# A helical minibinder against a K Homology domain

The target is a K Homology domain-containing protein from the Pentapetalae group of flowering plants. Its site spans helices, strands and loops, with hydrophobic side chains and exposed backbone bordered by charged residues, mostly basic.

Target sequence: MFHSVHEEAGTTVTIGVSDEHIGLVLGRGGRNIMEITQMTGARIKISDRGDFMSGTTDRKVTITGSQRAIQQAETMIKQKVDSASERDTE

Starting minibinder, 81 residues: QDDDDDDDADDATREFAEVVHEFIENFIKILKDRGLSSPEAKREILEYAKENLYNYGYDSGFPDELIAEYIREFEKLFENQ

Predicted starting complex, target first:
């Protein structure tokens, strides 16, 4: 008997990520979102364009999983965005 | 200079085709690292990967028609893993 590859959803949290940073959450070939999923077990859903946090251009990123999985995923997402910001050449 | 793009649309399409293969490798790695080989686990990862591949193409500026074509190709290749 197999469980899903994502931790059974007990909680869902939505955070905002700048639309220009969504590519960093995904990473080339989905490597960043794959890494976050693998390390935490959380399911990460990025909203369609037009589904922004109110008053912003932040895309909604919905994280589903245990409370611990969600916290770890949020930390990793922030790390991916912050690391790219340090190396931003624009 | 960084890219040898002689064909505008063909270069973008070629890059996206390379990304499809990277998605396969990366999302199959989830199954392999967890020792999962069941059809249910494979299907779950396939659907998760398709959602993310769509967003990747959309955020990269590809039209929905092209993205759908590559998702169909991705699904076919993924199922052969």
């Amino acid at each position: 008997m197999f469980h899903s590859v994502h931790e059974e959803a007990g909680t869902t949290v939505t955070i905002g990520v700048s639309d220009e940073h969504i590519g960093l959450v995904l990473g080339r070939g989905g490597r960043n979102i794959m890494e976050i999923t693998q390390m935490t077990g959380a399911r990460i859903k990025i909203s369609d364009r037009g589904d922004f946090m109110s008053g912003t251009t932040d895309r909604k990123v919905t994280i589903t999983g245990s409370q611990r999985a969600i916290q770890q995923a949020e930390t990793m997402i922030k790390q991916k965005v912050d690391s790219a910001s340090e190396r931003d050449t624009e | 200079q960084d890219d040898d793009d002689d064909d505008d649309a063909d270069d973008a399409t070629r890059e996206f085709a390379e990304v499809v293969h990277e998605f396969i490798e990366n999302f199959i790695k989830i199954l392999k690292d967890r020792g999962l080989s069941s059809p249910e686990a494979k299907r779950e990862i396939l659907e998760y990967a398709k959602e993310n591949l769509y967003n990747y193409g959309y955020d990269s500026g590809f039209p929905d028609e092209l993205i759908a074509e590559y998702i169909r190709e991705f699904e076919k290749l993924f199922e052969n893993q």

The binder's first helix offers E18 and E22 to target R28, lays F23 over target G29 and G30, and rests I30 against target M34, T37 and Q38. From the second helix, Y48 and N55 hydrogen-bond to the backbone of target I44 and I46, respectively.

All structures and binding effects here are computed, not measured. Each mutant is compared with the template, the best design so far, and residues belong to the binder unless labelled as the target's.

## 1. F23→Y/F27→S/A41→F/E44→S

This mutant is predicted to be strongly deleterious, and it has no reliable bound pose. In the template, F23 covers target G29 and G30, while F27 grazes the site beside it. Adding a hydroxyl to one ring and removing the other may spoil that fit, although the substitutions at 41 and 44, which lack steady contacts, could also contribute.

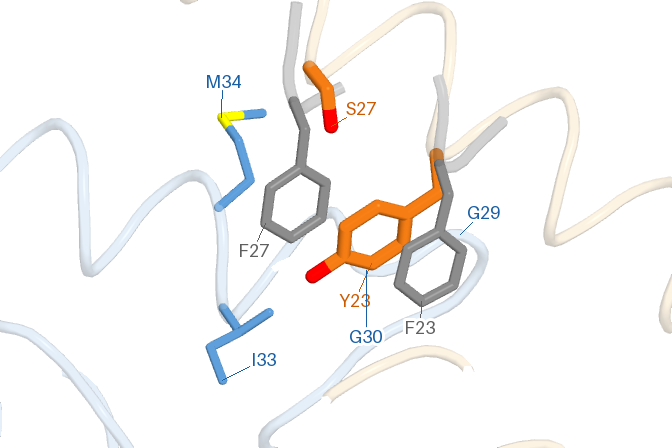
F23→Y/F27→S laid onto the template's pose, with old side chains gray, new ones orange, and target G29, G30, I33 and M34 blue. These views use one predicted model apiece and draw its polar contacts as dashes; the text follows the consensus of the predictions, so the two can differ.

## 2. R34→K/N52→G

The pair is predicted to be highly deleterious, leaving the binder's placement uncertain. R34 ordinarily hydrogen-bonds to the backbone of target T37, and N52 lies against target L26 and I33. Lysine has fewer hydrogen-bond donors than arginine, while glycine removes a packing side chain and may loosen the second helix.

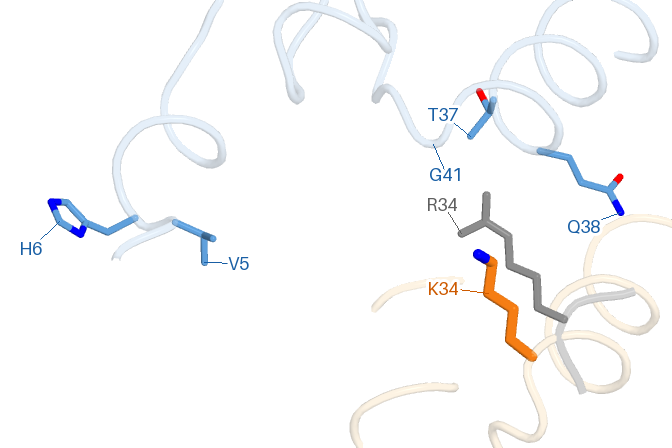
R34→K beside target T37, Q38 and G41.

## 3. E44→G/Y48→F/E51→M/Y58→N

A large deleterious effect is predicted, with no dependable pose. The template's Y48 hydrogen-bonds to target T37 and the backbone of target I44, and Y58 leans on target R49. Phenylalanine lacks the hydroxyl for those bonds, a plausible cost that cannot be separated from the other three substitutions.

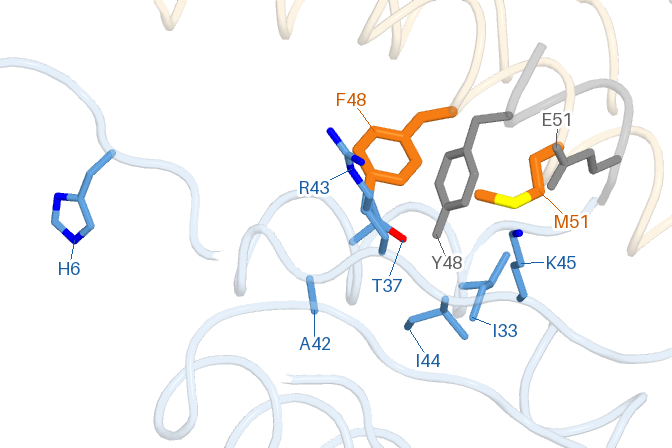
Y48→F/E51→M near target T37, R43, I44 and K45.

## 4. L36→I/A41→G

These substitutions are predicted to be deleterious. Loop residue L36 only brushes target V5, isoleucine makes no lasting contact, and position 41 has none before or after. The contacts explain little, though glycine may weaken the second helix.

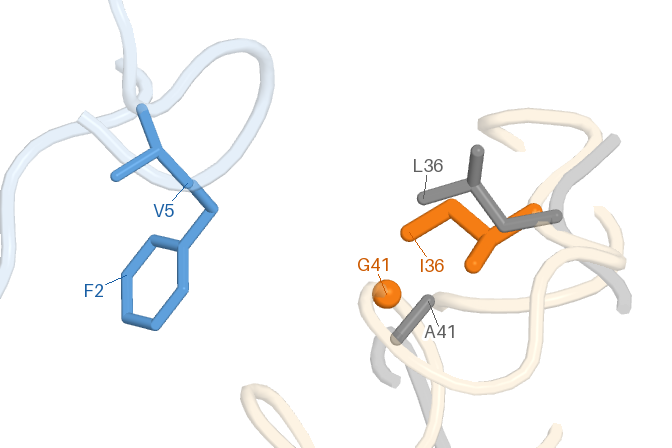
L36→I/A41→G with target F2 and V5.

## 5. V19→L/A41→L/Y56→Q/D59→A

The prediction is strongly deleterious, and no convincing complex emerges. In the template, Y56 rests on target L26 and R28, while D59 forms salt bridges with target R49 and R59. Alanine removes a charge lying close to the acidic target D19, but it also forfeits those bridges, and glutamine gives up an aromatic surface.

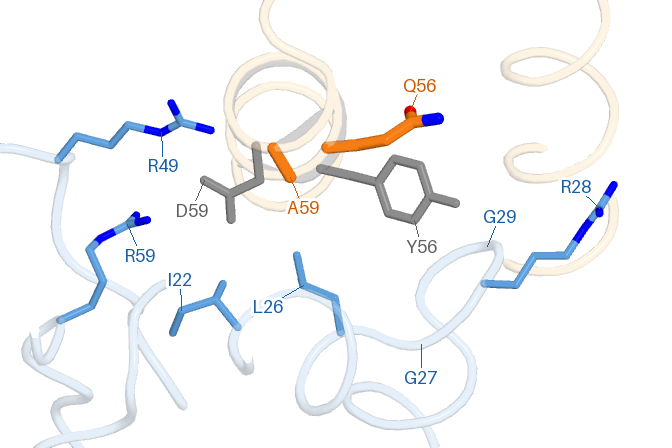
Y56→Q/D59→A laid onto the template's pose, near target L26, R28, R49 and R59.

## 6. E18→D/E22→Q/I30→T/L36→F

Together these are predicted to be highly deleterious, with the pose unresolved. Both template glutamates pair with target R28, so shortening one and neutralizing the other may weaken that attraction. Threonine also offers less hydrophobic surface where I30 meets target M34.

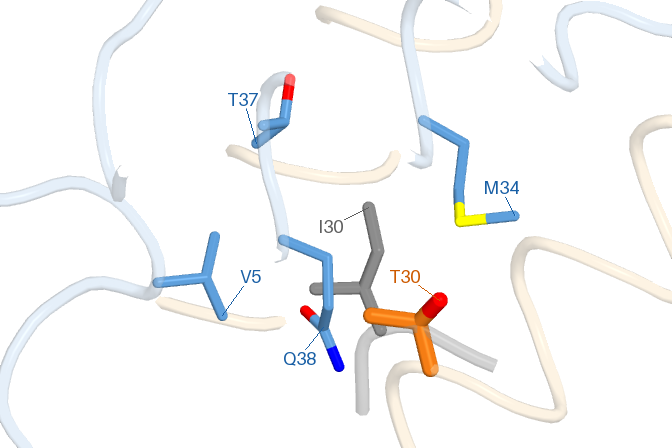
I30→T overlaid on the template's pose beside target M34, T37 and Q38.

## 7. F27→Y/L36→I/Y56→M/Y58→H

This combination is predicted to be strongly deleterious and cannot be placed with confidence. It replaces the tyrosines that contact target L26, R28 and R49. Flexible methionine and smaller histidine may cover those residues less well, but no single cause is isolated.

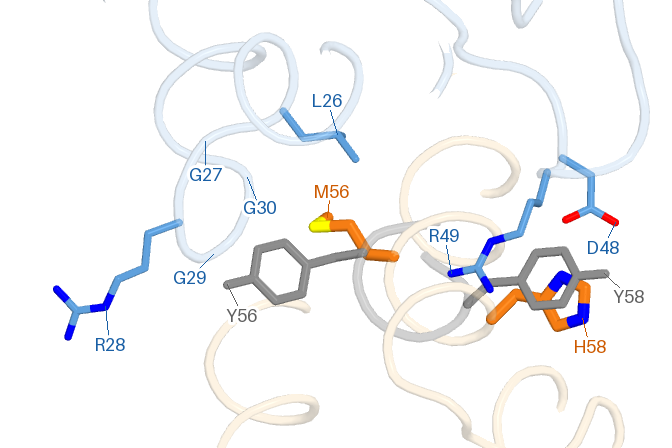
Y56→M/Y58→H near target L26, R28, D48 and R49.

## 8. E18→Q/R34→H/E44→V/E51→Q

The predicted effect is severely deleterious, without a trustworthy pose. Three acidic groups disappear opposite a largely basic site, including the one E18 offers to target R28. Histidine may also be too short to keep the bond from R34 to the backbone of target T37.

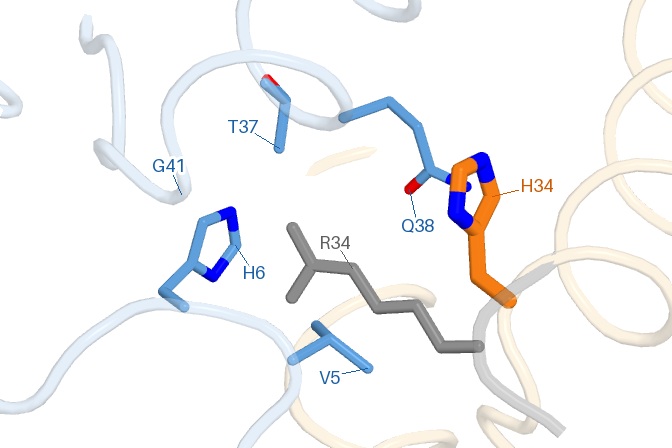
R34→H overlaid on the template's pose near target T37, Q38 and G41.

## 9. I30→L/E47→D/N52→H/Y70→M

This mutant is predicted to be beneficial, and all four substitutions enter the template. L30 preserves the packing against target M34, T37 and Q38. H52 still touches target L26 and I33 and adds a hydrogen bond to the backbone of target I44, suggesting that its ring suits a spot where hydrophobic side chains adjoin a strand edge.

Positions 47 and 70 make no steady contact, while D59 no longer sits close to target D19. The new bond is an attractive explanation, but H52 is not tested alone.

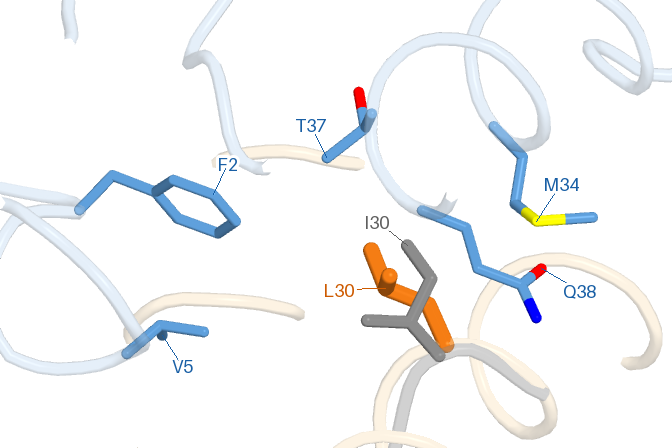
I30→L against target M34, T37 and Q38.

## 10. N26→S/R34→Q/N55→T/Y56→S

Against the new template, the set is predicted to be strongly deleterious, and its pose is uncertain. All four original residues hydrogen-bond to backbone: N26 and Y56 at target G29, R34 at target Q38, and N55 at target I46. Such bonds demand precise geometry, which shorter side chains may not achieve.

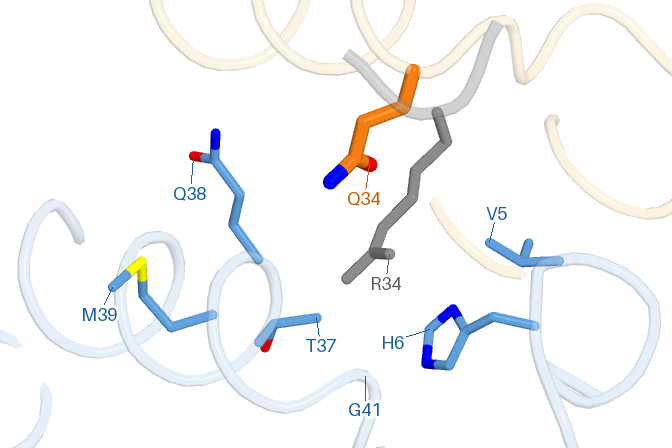
R34→Q laid onto the template's pose near target T37, Q38 and M39.

## 11. Y56→T/D59→Y

A deleterious effect is predicted. T56 still touches target G29 but loses tyrosine's backbone bond there and its packing on target L26 and R28. Y59 gains hydrogen bonds to target D19 and R59 and lies against target I22 and L26. Elsewhere, E51 switches its salt bridge from target R43 to target K45. The gains apparently fail to repay the losses.

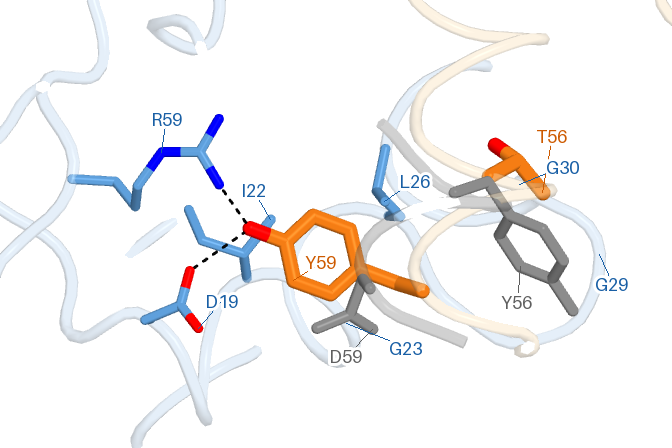
Y56→T/D59→Y among target D19, I22, L26, G29 and R59.

## 12. D33→L/Y58→R

The pair is predicted to be strongly beneficial and is carried forward. In the first helix, L33 gives up aspartate's hydrogen bond to target Q38 but still packs there. In the second, R58 trades tyrosine's contact with target R49 for a salt bridge to target D48.

F23 now reaches target L26 and H52 reaches target I46, while contacts with target S4 and V5 lapse. Charge pairing and fuller central packing may both help, though neither substitution can be credited separately.

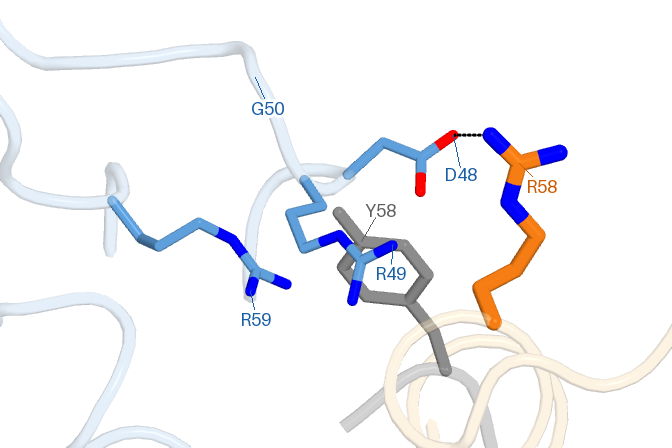
Y58→R beside target D48, R49 and R59.

## 13. N26→S/K50→M

This mutant is predicted to be highly deleterious, with no settled pose. N26 bonds to the backbone of target G29 and lies against target R31 and M34, a span that serine may struggle to cover. K50 has no steady contact, so any effect there is probably indirect.

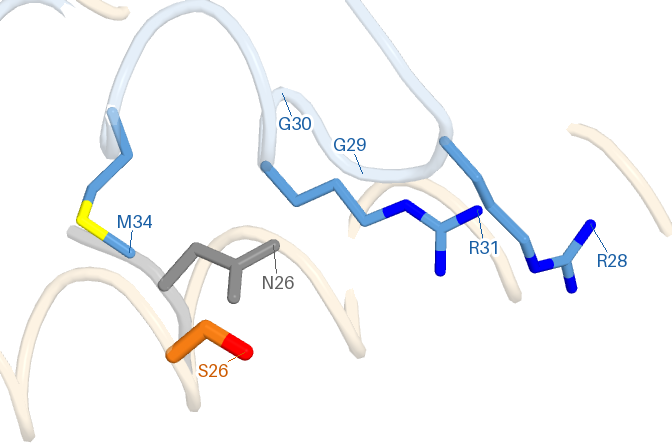
N26→S overlaid on the template's pose near target G29, R31 and M34.

## 14. A49→M/N55→T

The prediction is strongly deleterious, and the binder shifts on the site. T55 touches target I46 without asparagine's backbone hydrogen bond, and M49 finds no steady partner. The first helix also loses contacts with target R28, L26 and M34, suggesting that the disturbance spreads from one helix to the other.

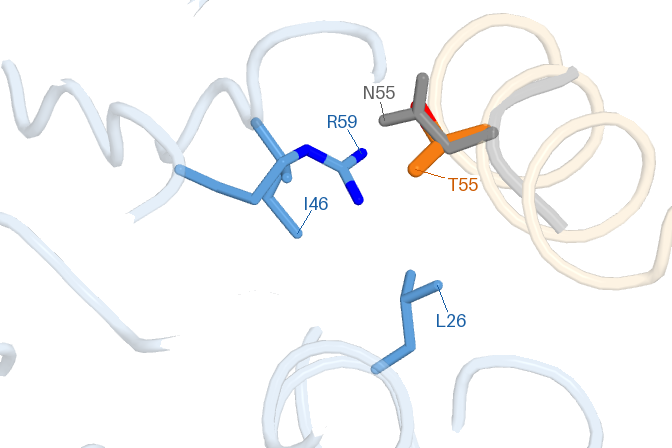
N55→T with target L26, I46 and R59.

## 15. N26→S/N55→T

Replacing both asparagines is predicted to be severely deleterious. S26 keeps the bond to target G29 but loses target R31, and T55 again lacks the bond to target I46. E18 also parts from target R28, and H52 from target I46. Every mutant carrying either substitution has fared poorly, which suggests that polarity alone cannot replace asparagine's shape.

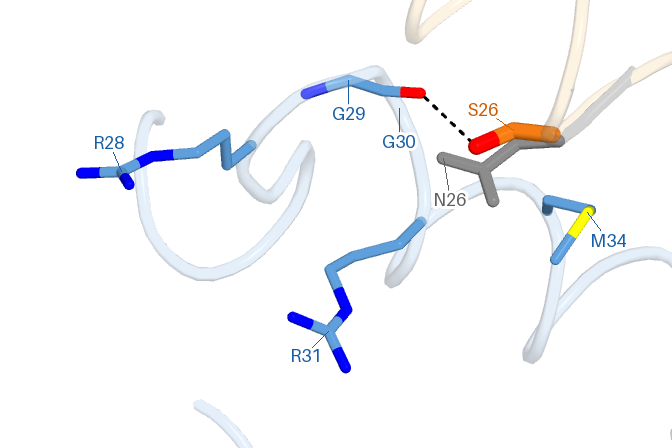
N26→S beside target G29, R31 and M34.

## 16. L30→Q/L33→P/E51→D/D59→A

A large deleterious effect is predicted, and no reliable complex is found. Glutamine puts a polar group where L30 meets target M34, and proline probably distorts the first helix. The salt bridge from E51 to target R43 may be beyond aspartate's reach, and alanine cannot pair with target R59.

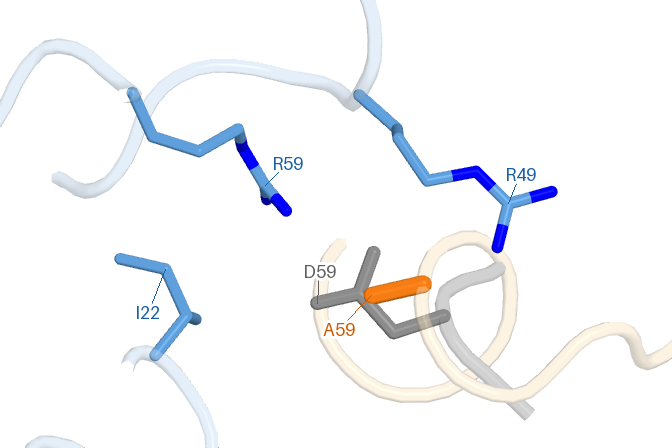
D59→A laid onto the template's pose near target I22, R49 and R59.

## 17. E22→M/L30→M/R58→Y/D59→P

These substitutions are predicted to be strongly deleterious, leaving the pose in doubt. They remove the charges that pair with target R28, D48 and R59, and alter the side chain facing target M34. The lost salt bridges are a likely cost, and proline may strain the second helix.

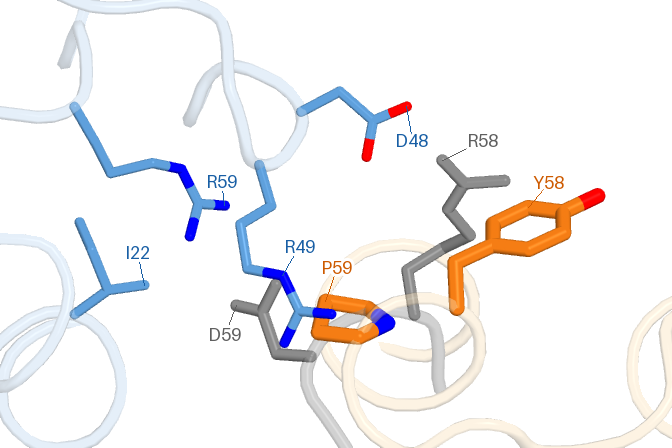
R58→Y/D59→P overlaid on the template's pose near target D48, R49 and R59.

## 18. S37→T/A49→M

This pair is predicted to be highly deleterious, with no credible pose. Neither loop residue S37 nor helical A49 steadily touches the target, so contacts do not explain the result. Both mutants containing M49 fare badly, perhaps because its bulk disturbs the binder's own packing.

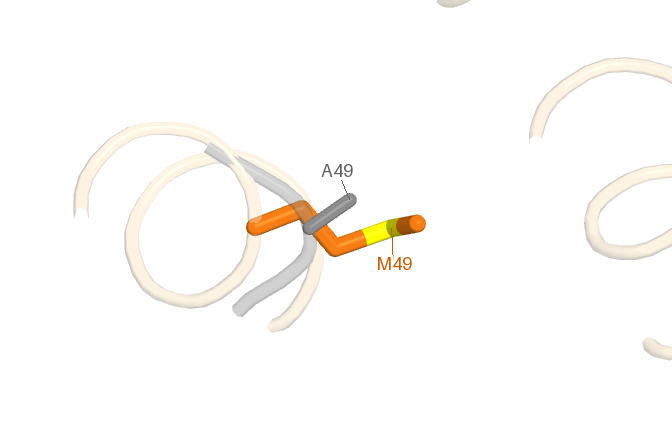
A49→M laid onto the template's pose, with no target residue near enough to draw.

## What the target asks of a binder

The best design is mutant 12, which carries I30→L/D33→L/E47→D/N52→H/Y58→R/Y70→M relative to the start. It is predicted to be far better than the starting binder, and its interface is modelled with confidence.

Final sequence: QDDDDDDDADDATREFAEVVHEFIENFIKLLKLRGLSSPEAKREILDYAKEHLYNYGRDSGFPDELIAEMIREFEKLFENQ

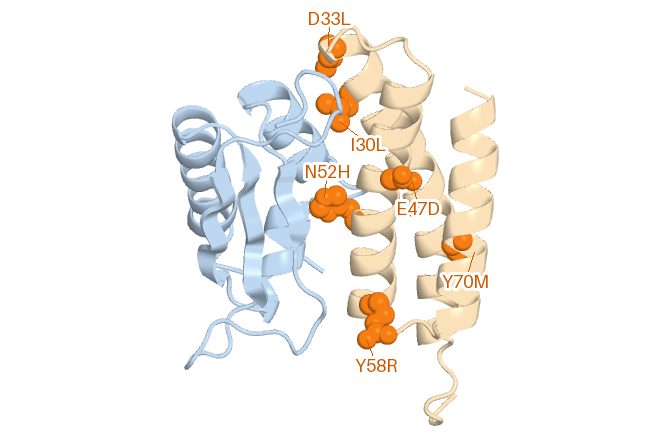
The whole final complex, with the target pale blue, the binder pale orange and side chains that differ from the start as orange spheres.

The predictions favor a center that combines packing with hydrogen bonds to exposed backbone. F23 and Y56 bring aromatic rings to target L26, while L30 and L33 lay aliphatic surface along the helix bearing target M34, T37 and Q38. Y48 and H52 use polar rings both to pack and to bond to the backbone of target I44. Asparagines at 26 and 55 reach the backbone of target G29 and I46.

Around this center, the predictions favor matching each local charge: E18 and E22 for target R28, E51 for target R43, D59 for target R59, and R58 for target D48.

They disfavor mutants that shorten the backbone-binding side chains, strip the central rings or neutralize the paired acids. Glycine or proline in the helices and added bulk at A49 also accompany poor outcomes. Because every mutant combines substitutions, these preferences for individual positions remain inferences.